# A nanobody against an Acinetobacter NlpC/P60 protein

The target was an NlpC/P60 domain-containing protein from Acinetobacter, and the site was a patch of its surface made up of a helical segment and neighbouring strands and loops. All structures and outcomes described here were predicted by computation, and none was measured.

Target sequence: MSIDNLLDRTWSNEYTCNEFAIEAWMQITGEDIAKRLQDSLNGQKPFKKLRKQKSPCIVYMTNNDRSSTHVGLFYCDKLLHLTPCGVQFIPLEFMQNHFKEVRFYK

Starting nanobody: QVQLVESGGGLVQAGGSLRLSCAASGSKREFDFMGWYRQAPGKQRELVAAIYSNGKIKYGDFVKGRFTISRGNAKNTVYLQMNSLSVEDTAVYYCAAARWESIGYIKAYWGQGTQVTVSS

Computed backbone of the complex, before any changes:
């Protein structure tokens, strides 16, 4: 599945890494995960935590505080994510150790 | 202008060893990541070894203790010592370096690659 149409998304108050992940997941898998994300915020566990990354999966990155939490997708062995500086599709290893914790969900 | 220059590739018999070197120039800041990837014909590029600014090291599963990444005295140089080579290790080996620029954004650099060919 091509993701070329996603590479021009830009960060805004209404469209952050979360909204990008929802859009990209829908395009890659056909599933709308917006409701699952809402359920997760309400304390439910609608995602399965994975022991390691699988393509595709959700990548949750955190320094264990609210201001440093970031989300993207692992797809075709790379991290697909939206940042304030634009979309990147890069090896996941480049992000490792930037955040205190990286978790994988499906 | 950051430049990564690899050296040390070549032809080697199975069971032999090679040492790859990568030197980065053009940056006054330390990289958060330096490492090696490889790509064989018809395959996707895959991680061989990484070393982080905090000293943590990661290897690809296929390495199985045969390769060792290390950093030179100048922190802009990395080495890959490759032992017990087999024909399956034949690939172009790429040096990569990366650092954090802002929230989530990674600036990354790649070398041109060096060919490693293992003959049986």
């Amino acid at each position: 599945m091509s993701i070329d149409n996603l590479l021009d998304r830009t960060w805004s108050n209404e469209y952050t890494c979360n909204e990008f992940a929802i859009e990209a997941w829908m395009q890659i898998t056909g599933e709308d995960i917006a409701k699952r994300l809402q359920d997760s915020l309400n304390g439910q566990k609608p995602f399965k935590k994975l022991r390691k990354q699988k393509s595709p999966c959700i990548v949750y990155m955190t320094n264990n505080d609210r201001s440093s939490t970031h989300v993207g997708l692992f797809y075709c062995d790379k991290l697909l994510h939206l940042t304030p500086c634009g979309v990147q599709f890069i090896p996941l290893e480049f992000m490792q150790n930037h955040f205190k914790e990286v978790r994988f969900y499906k | 202008q950051v430049q990564l220059v690899e050296s040390g590739g070549g032809l080697v018999q199975a069971g032999g060893s090679l040492r790859l070197s990568c030197a980065a120039s053009g940056s006054k800041r330390e990289f958060d990541f330096m490492g090696w990837y490889r790509q064989a014909p018809g395959k996707q590029r895959e991680l061989v070894a990484a070393i982080y600014s905090n000293g943590k090291i990661k290897y690809g599963d296929f390495v199985k203790g045969r390769f060792t990444i290390s950093r030179g005295n100048a922190k802009n140089t990395v080495y890959l010592q490759m032992n017990s080579l087999s024909v399956e290790d034949t690939a172009v080996y790429y040096c990569a370096a990366a650092r954090w620029e802002s929230i989530g954004y990674i600036k990354a650099y790649w070398g041109q690659g060096t060919q490693v060919t293992v003959s049986s």

Numbering runs sequentially along each chain, without an antibody scheme. In the starting model, nanobody residues F33, Y37, A96, A98, I106, A108 and W110 surrounded F94 of the target helix. Nanobody Y37 and Y52 hydrogen-bonded to target E93, while the CDR3 loop reached target Q88 and H98. This nanobody was the first working design, the best so far, from which new designs were made and against which they were judged.

## Design 1: A to M at position 98, Y to M at 105, I to L at 106

These CDR3 mutations greatly reduced predicted binding. Nanobody A98 had rested against target F94, Y105 against target C85 and Q88, and I106 against target I90, F94 and M95. Methionine may have crowded F94, but no reliable pose emerged to confirm this.

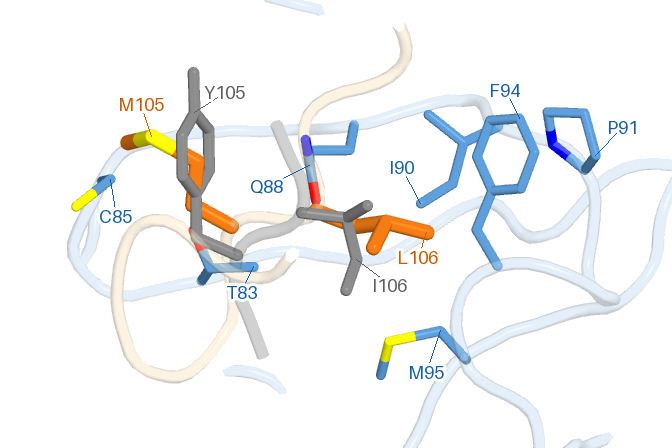
I to L at position 106 and Y to M at 105, overlaid on the earlier pose, with old side chains gray, new ones orange and target residues, including Q88 and F94, blue. Each close-up shows one of several predicted models, with close polar atoms joined by dashes; some don't hold up in repeat predictions, and the text doesn't count them.

## Design 2: Y to K at position 52, K to R at 56, G to R at 104

Computed binding went down sharply. In CDR2, Y52 had hydrogen-bonded to the backbone of target E93 and lain against Q96 and N97, whereas nanobody K56 and G104 only grazed the surface. Losing the ring or replacing glycine with a long, charged side chain could have been costly, though the new contacts were uncertain.

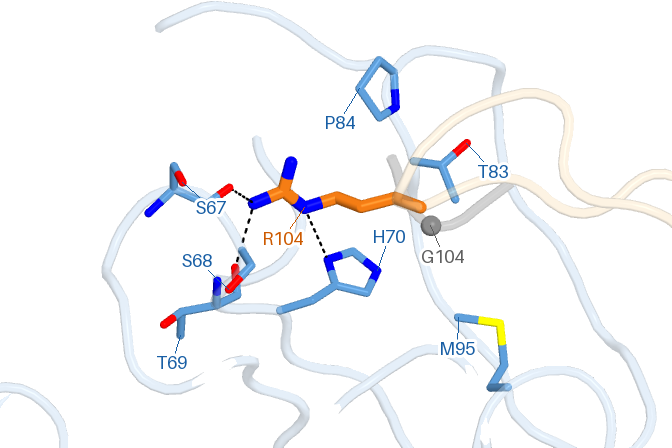
G to R at position 104, near target H70, T83 and P84.

## Design 3: W to N at position 100, Y to H at 105, I to F at 106

Predicted binding was much reduced, and the nanobody could not be placed with confidence. Its W100 had hydrogen-bonded to target H98 and covered H98 and F99. Asparagine offers far less surface, and phenylalanine at 106 may have been too bulky, but neither effect was isolated.

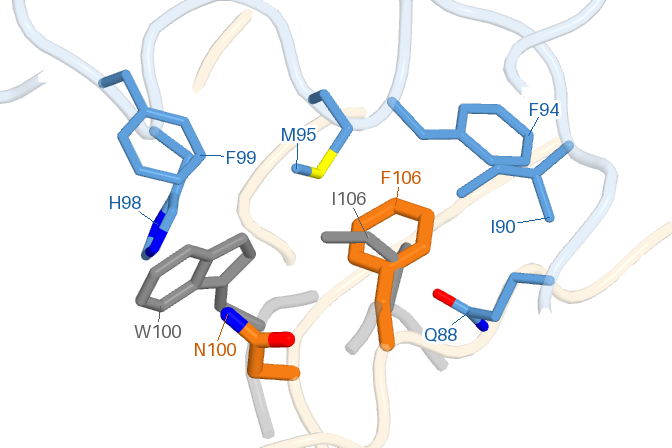
I to F at position 106 and W to N at 100, overlaid on the earlier pose beside target F94 and H98.

## Design 4: K to R at position 56, R to L at 99, W to L at 100

This combination reduced predicted binding. Of the original nanobody residues, only W100 had substantial contacts, since K56 brushed target N97 and R99 had no steady partner on the target. Without a dependable pose, lost contact could not be distinguished from a change in CDR3 shape.

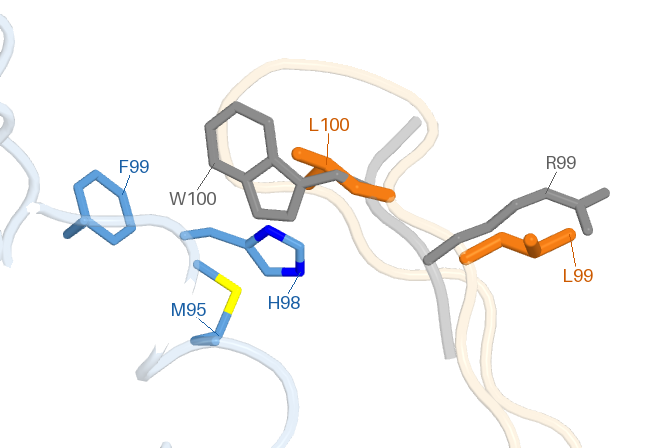
W to L at position 100 and R to L at 99, with target M95, H98 and F99.

## Design 5: F to Y at position 33, Y to F at 52, Y to N at 105

A large drop in computed binding followed. In CDR1, F33 had touched target E93 and F94. Phenylalanine at 52 lacked the hydroxyl that presumably bonded to the E93 backbone, and asparagine at 105 removed a ring from target C85 and Q88. Either loss might have mattered, but the new arrangement was unresolved.

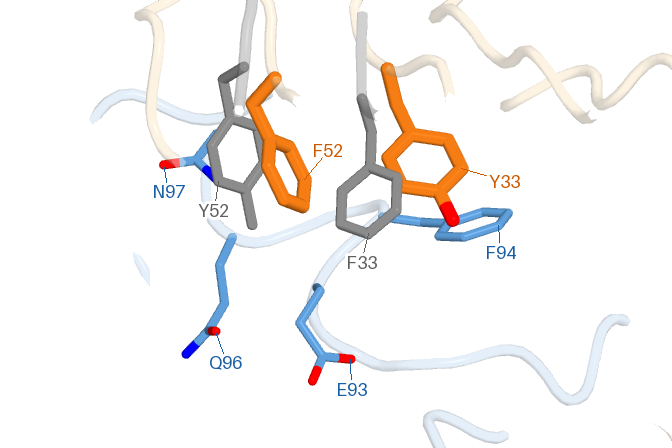
Y to F at position 52 and F to Y at 33, beside target E93, F94, Q96 and N97.

## Design 6: Y to K at position 52, A to K at 96, I to L at 106

Predicted binding fell steeply, leaving no trustworthy pose. Nanobody A96 had sat against target F94, a nonpolar setting probably ill suited to lysine. The design also gave up the Y52 ring and altered the branching at 106, so the cause remained open.

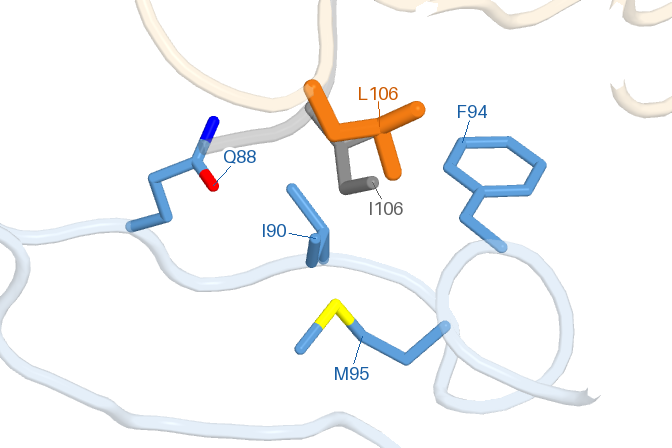
I to L at position 106, overlaid on the earlier pose among target Q88, I90, F94 and M95.

## Design 7: K to R at position 56, A to V at 98, I to V at 106

Predicted binding was essentially unchanged. Nanobody R56 gained a hydrogen bond to target N97, V98 still met target F94, and V106 kept the backbone bond to target Q88 but lost touch with I90. New hydrogen bonds formed from nanobody W100 and S102, while its Y37 and W110 lost contact with target P91, and its A96 with target F94. Gains and losses may have cancelled, and the starting nanobody remained the working design.

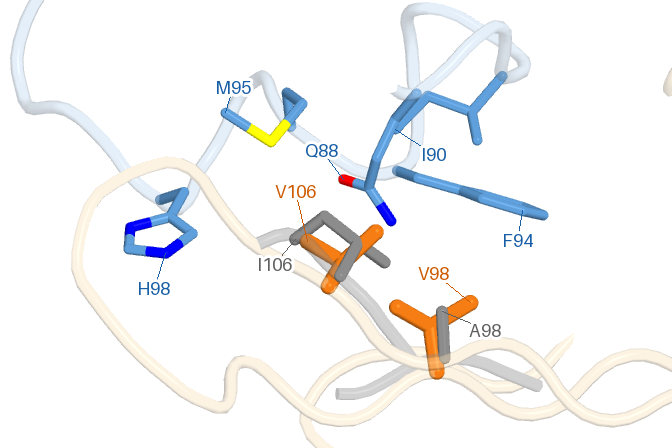
I to V at position 106 and A to V at 98, with target Q88, I90 and F94.

## Design 8: W to Y at position 100, I to P at 103, A to Y at 108

Computed binding went far down. Nanobody A108 had adjoined target F94, W100 had covered target H98, and I103 had skimmed target T83 and P84. No convincing pose was found. Tyrosine may have been too large at 108, or proline at 103 may have bent the loop unfavorably.

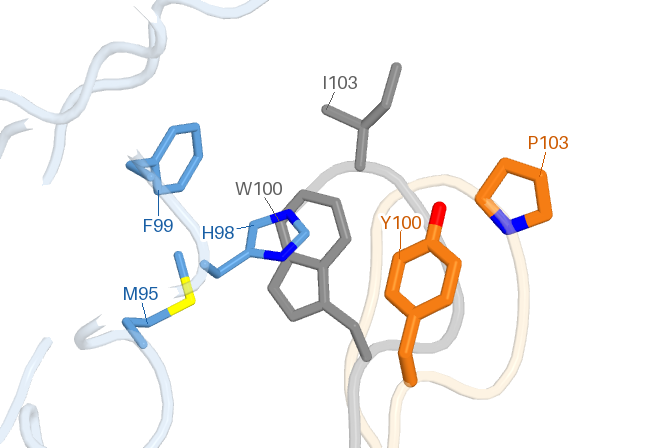
W to Y at position 100 and I to P at 103, overlaid on the earlier pose near target M95, H98 and F99.

## Design 9: F to A at position 33, N to Q at 54, G to N at 104

These mutations cut predicted binding severely. Alanine removed the ring that had met target E93 and F94, a plausible cost. Nanobody N54 and G104 had made only glancing contacts, but with the new pose uncertain, their replacements could not be cleared.

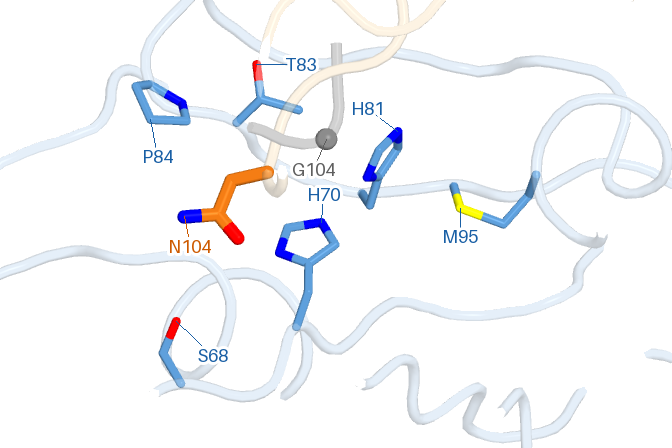
G to N at position 104, near target H70, H81 and T83.

## Design 10: A to Y at position 96, I to M at 103, Y to T at 105

The result was a large reduction in predicted binding, with no well-defined pose. Once again a large residue replaced an alanine beside target F94, and nanobody Y105 lost its ring. The recurrence suggested that these positions were sensitive, without separating their effects.

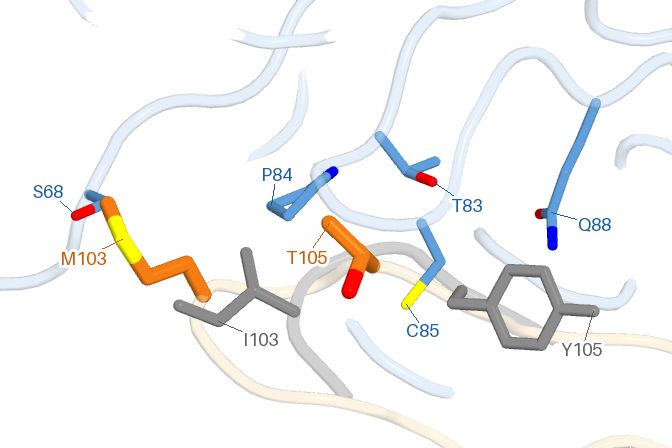
Y to T at position 105 and I to M at 103, beside target T83, P84, C85 and Q88.

## Design 11: I to T at position 57, W to L at 100, I to V at 106

Computed binding held about level, and the mutations were not kept. Nanobody L100 still touched target H98, although the hydrogen bond and the F99 contact were gone, and nanobody Y52 lost contact with target Q96. Valine preserved the contacts at 106, and position 57 had no steady contact before or after. Tryptophan at 100 thus appeared dispensable, shifting suspicion in design 4 toward position 99.

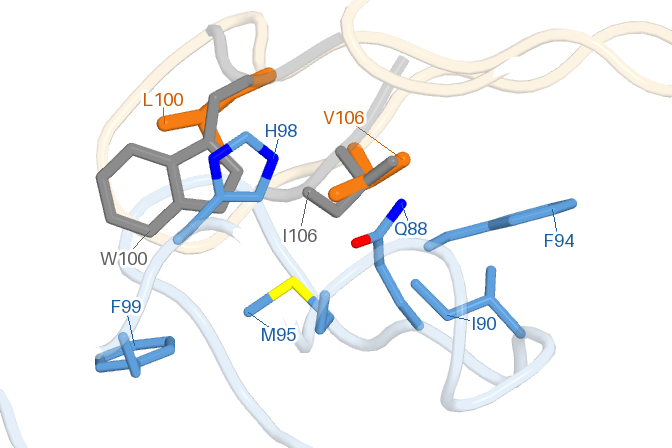
I to V at position 106 and W to L at 100, with target I90, F94 and H98.

## Design 12: W to Y at position 100, I to G at 103, I to V at 106

Predicted binding was greatly improved, and this became the working design. Nanobody Y100 hydrogen-bonded to the backbone of target F94 and N97 and lay against N97 and H98. The backbones of nanobody E101 and Y105 gained bonds to target H98, and Y105 also reached target T83. The contacts at 106 persisted.

Glycine at 103 scarcely met the target, but its flexibility may have let CDR3 settle around H98. Tyrosine at 100 had also appeared in design 8, and valine at 106 in designs 7 and 11, without a gain, so the benefit probably depended on the combination.

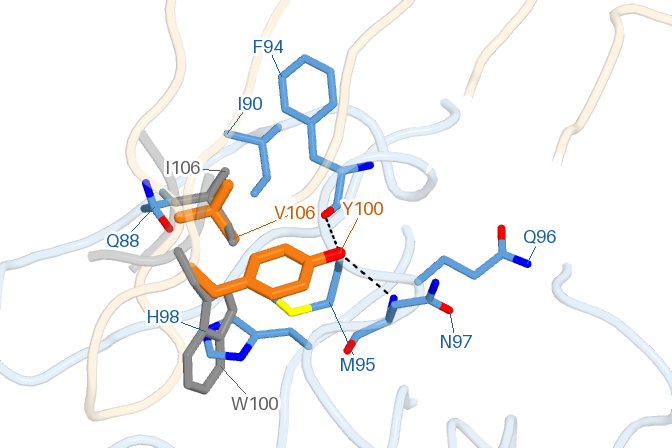
I to V at position 106 and W to Y at 100, with target F94, N97 and H98.

## Design 13: A to Y at position 98, Y to H at 100, G to D at 104

Against the new working design, computed binding dropped heavily. The nanobody's placement was doubtful, leaving several possible causes. Tyrosine at 98 could have crowded target F94, histidine may have been too short for the hydrogen bonds of nanobody Y100, and aspartate put a charge where glycine had brushed target M95 and F99.

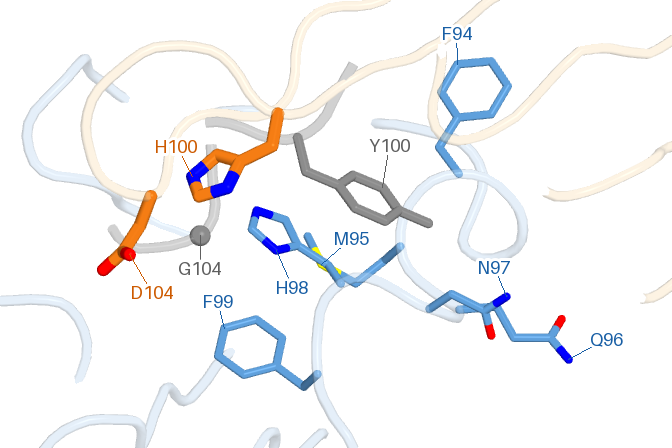
Y to H at position 100 and G to D at 104, overlaid on the earlier pose near target F94, N97 and H98.

## Design 14: I to L at position 57, G to P at 104, A to P at 108

Computed binding went up, and all three mutations entered the working design. Where glycine had hardly made contact, nanobody P104 nestled against target H70, T83, P84 and F99. Target H98 gained a bond from the backbone of nanobody G103 and a contact with nanobody V106. Proline at 108 stayed against target F94, and position 57 still had no steady contact.

The new contacts pointed to P104, whose ring could both fill space and stiffen the loop, although it was not tested alone.

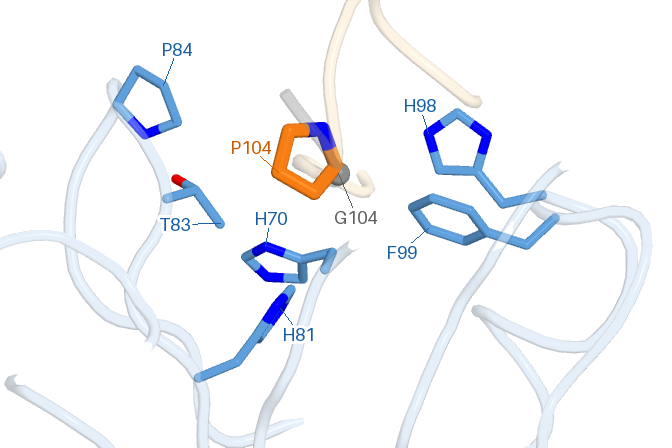
G to P at position 104, among target H70, T83, P84 and F99.

## Design 15: Y to F at position 100, V to T at 106, P to L at 108

Predicted binding was strongly reduced, and no pose could be assigned reliably. Phenylalanine lacked the hydroxyl for bonding to the backbone of target F94 and N97. Threonine brought a polar group to a position facing target I90, F94 and M95, and leucine added bulk beside F94. Any of these could have contributed.

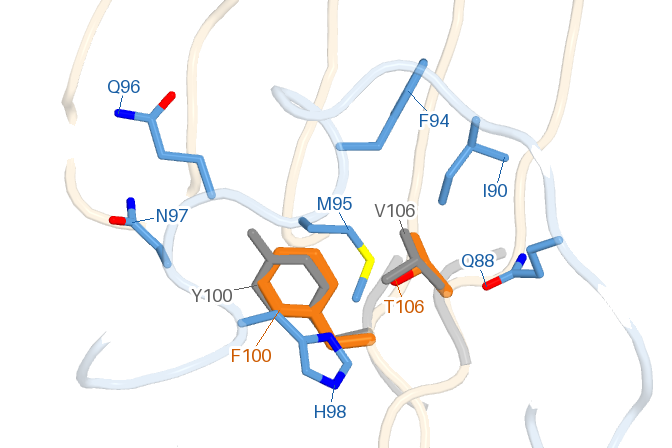
V to T at position 106 and Y to F at 100, with target I90, F94 and N97.

## Design 16: F to Y at position 33, Y to R at 100, V to I at 106

Computed binding went down by a wide margin. Nanobody R100 touched target H98 but made none of tyrosine's hydrogen bonds, and nanobody P104 lost contact with target F99. The new residues at 33 and 106 kept their predecessors' contacts, making position 100 the likeliest, though unproven, cause.

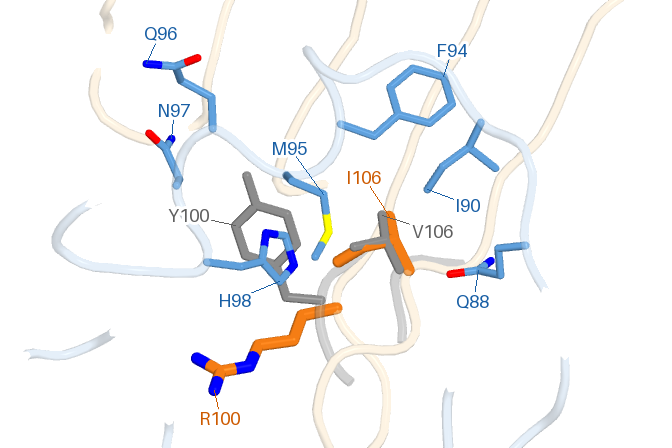
V to I at position 106 and Y to R at 100, with target F94, N97 and H98.

## What the target wants from a binder

Design 14 was the best overall, with predicted binding far above that of the start. It carried Y100, G103 and V106 from design 12, together with L57, P104 and P108.

Final nanobody: QVQLVESGGGLVQAGGSLRLSCAASGSKREFDFMGWYRQAPGKQRELVAAIYSNGKLKYGDFVKGRFTISRGNAKNTVYLQMNSLSVEDTAVYYCAAARYESGPYVKPYWGQGTQVTVSS

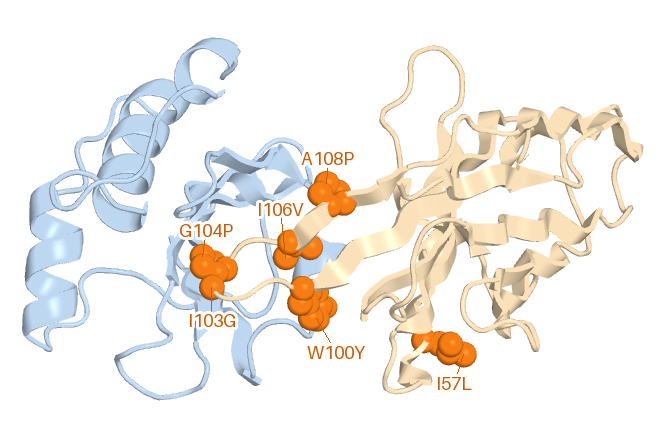
The final complex, with the target pale blue, the nanobody pale orange and side chains that differ from the start as orange spheres.

The predictions favored a close, nonpolar enclosure for target F94, built from aromatic nanobody residues F33, Y37 and W110 and compact side chains at 96, 98 and 108. Valine or isoleucine suited position 106, whose backbone bonded to target Q88. Nanobody Y37 and Y52 supplied hydrogen bonds to target E93, and nanobody Y105 covered target T83, C85 and Q88.

Around target H98, the predictions favored tyrosine at 100, able to reach the target backbone, along with glycine at 103 and proline at 104. In that loop, the nanobody's own backbone hydrogen-bonded to H98.

They disfavored designs with large residues at 96, 98 or 108, charged or polar residues at 104, or replacements for nanobody F33, Y52, Y105 or, once established, Y100. Leucine, phenylalanine and threonine at 106 likewise appeared only in designs with reduced predicted binding. Because the mutations always came in groups, each of these preferences remained an inference.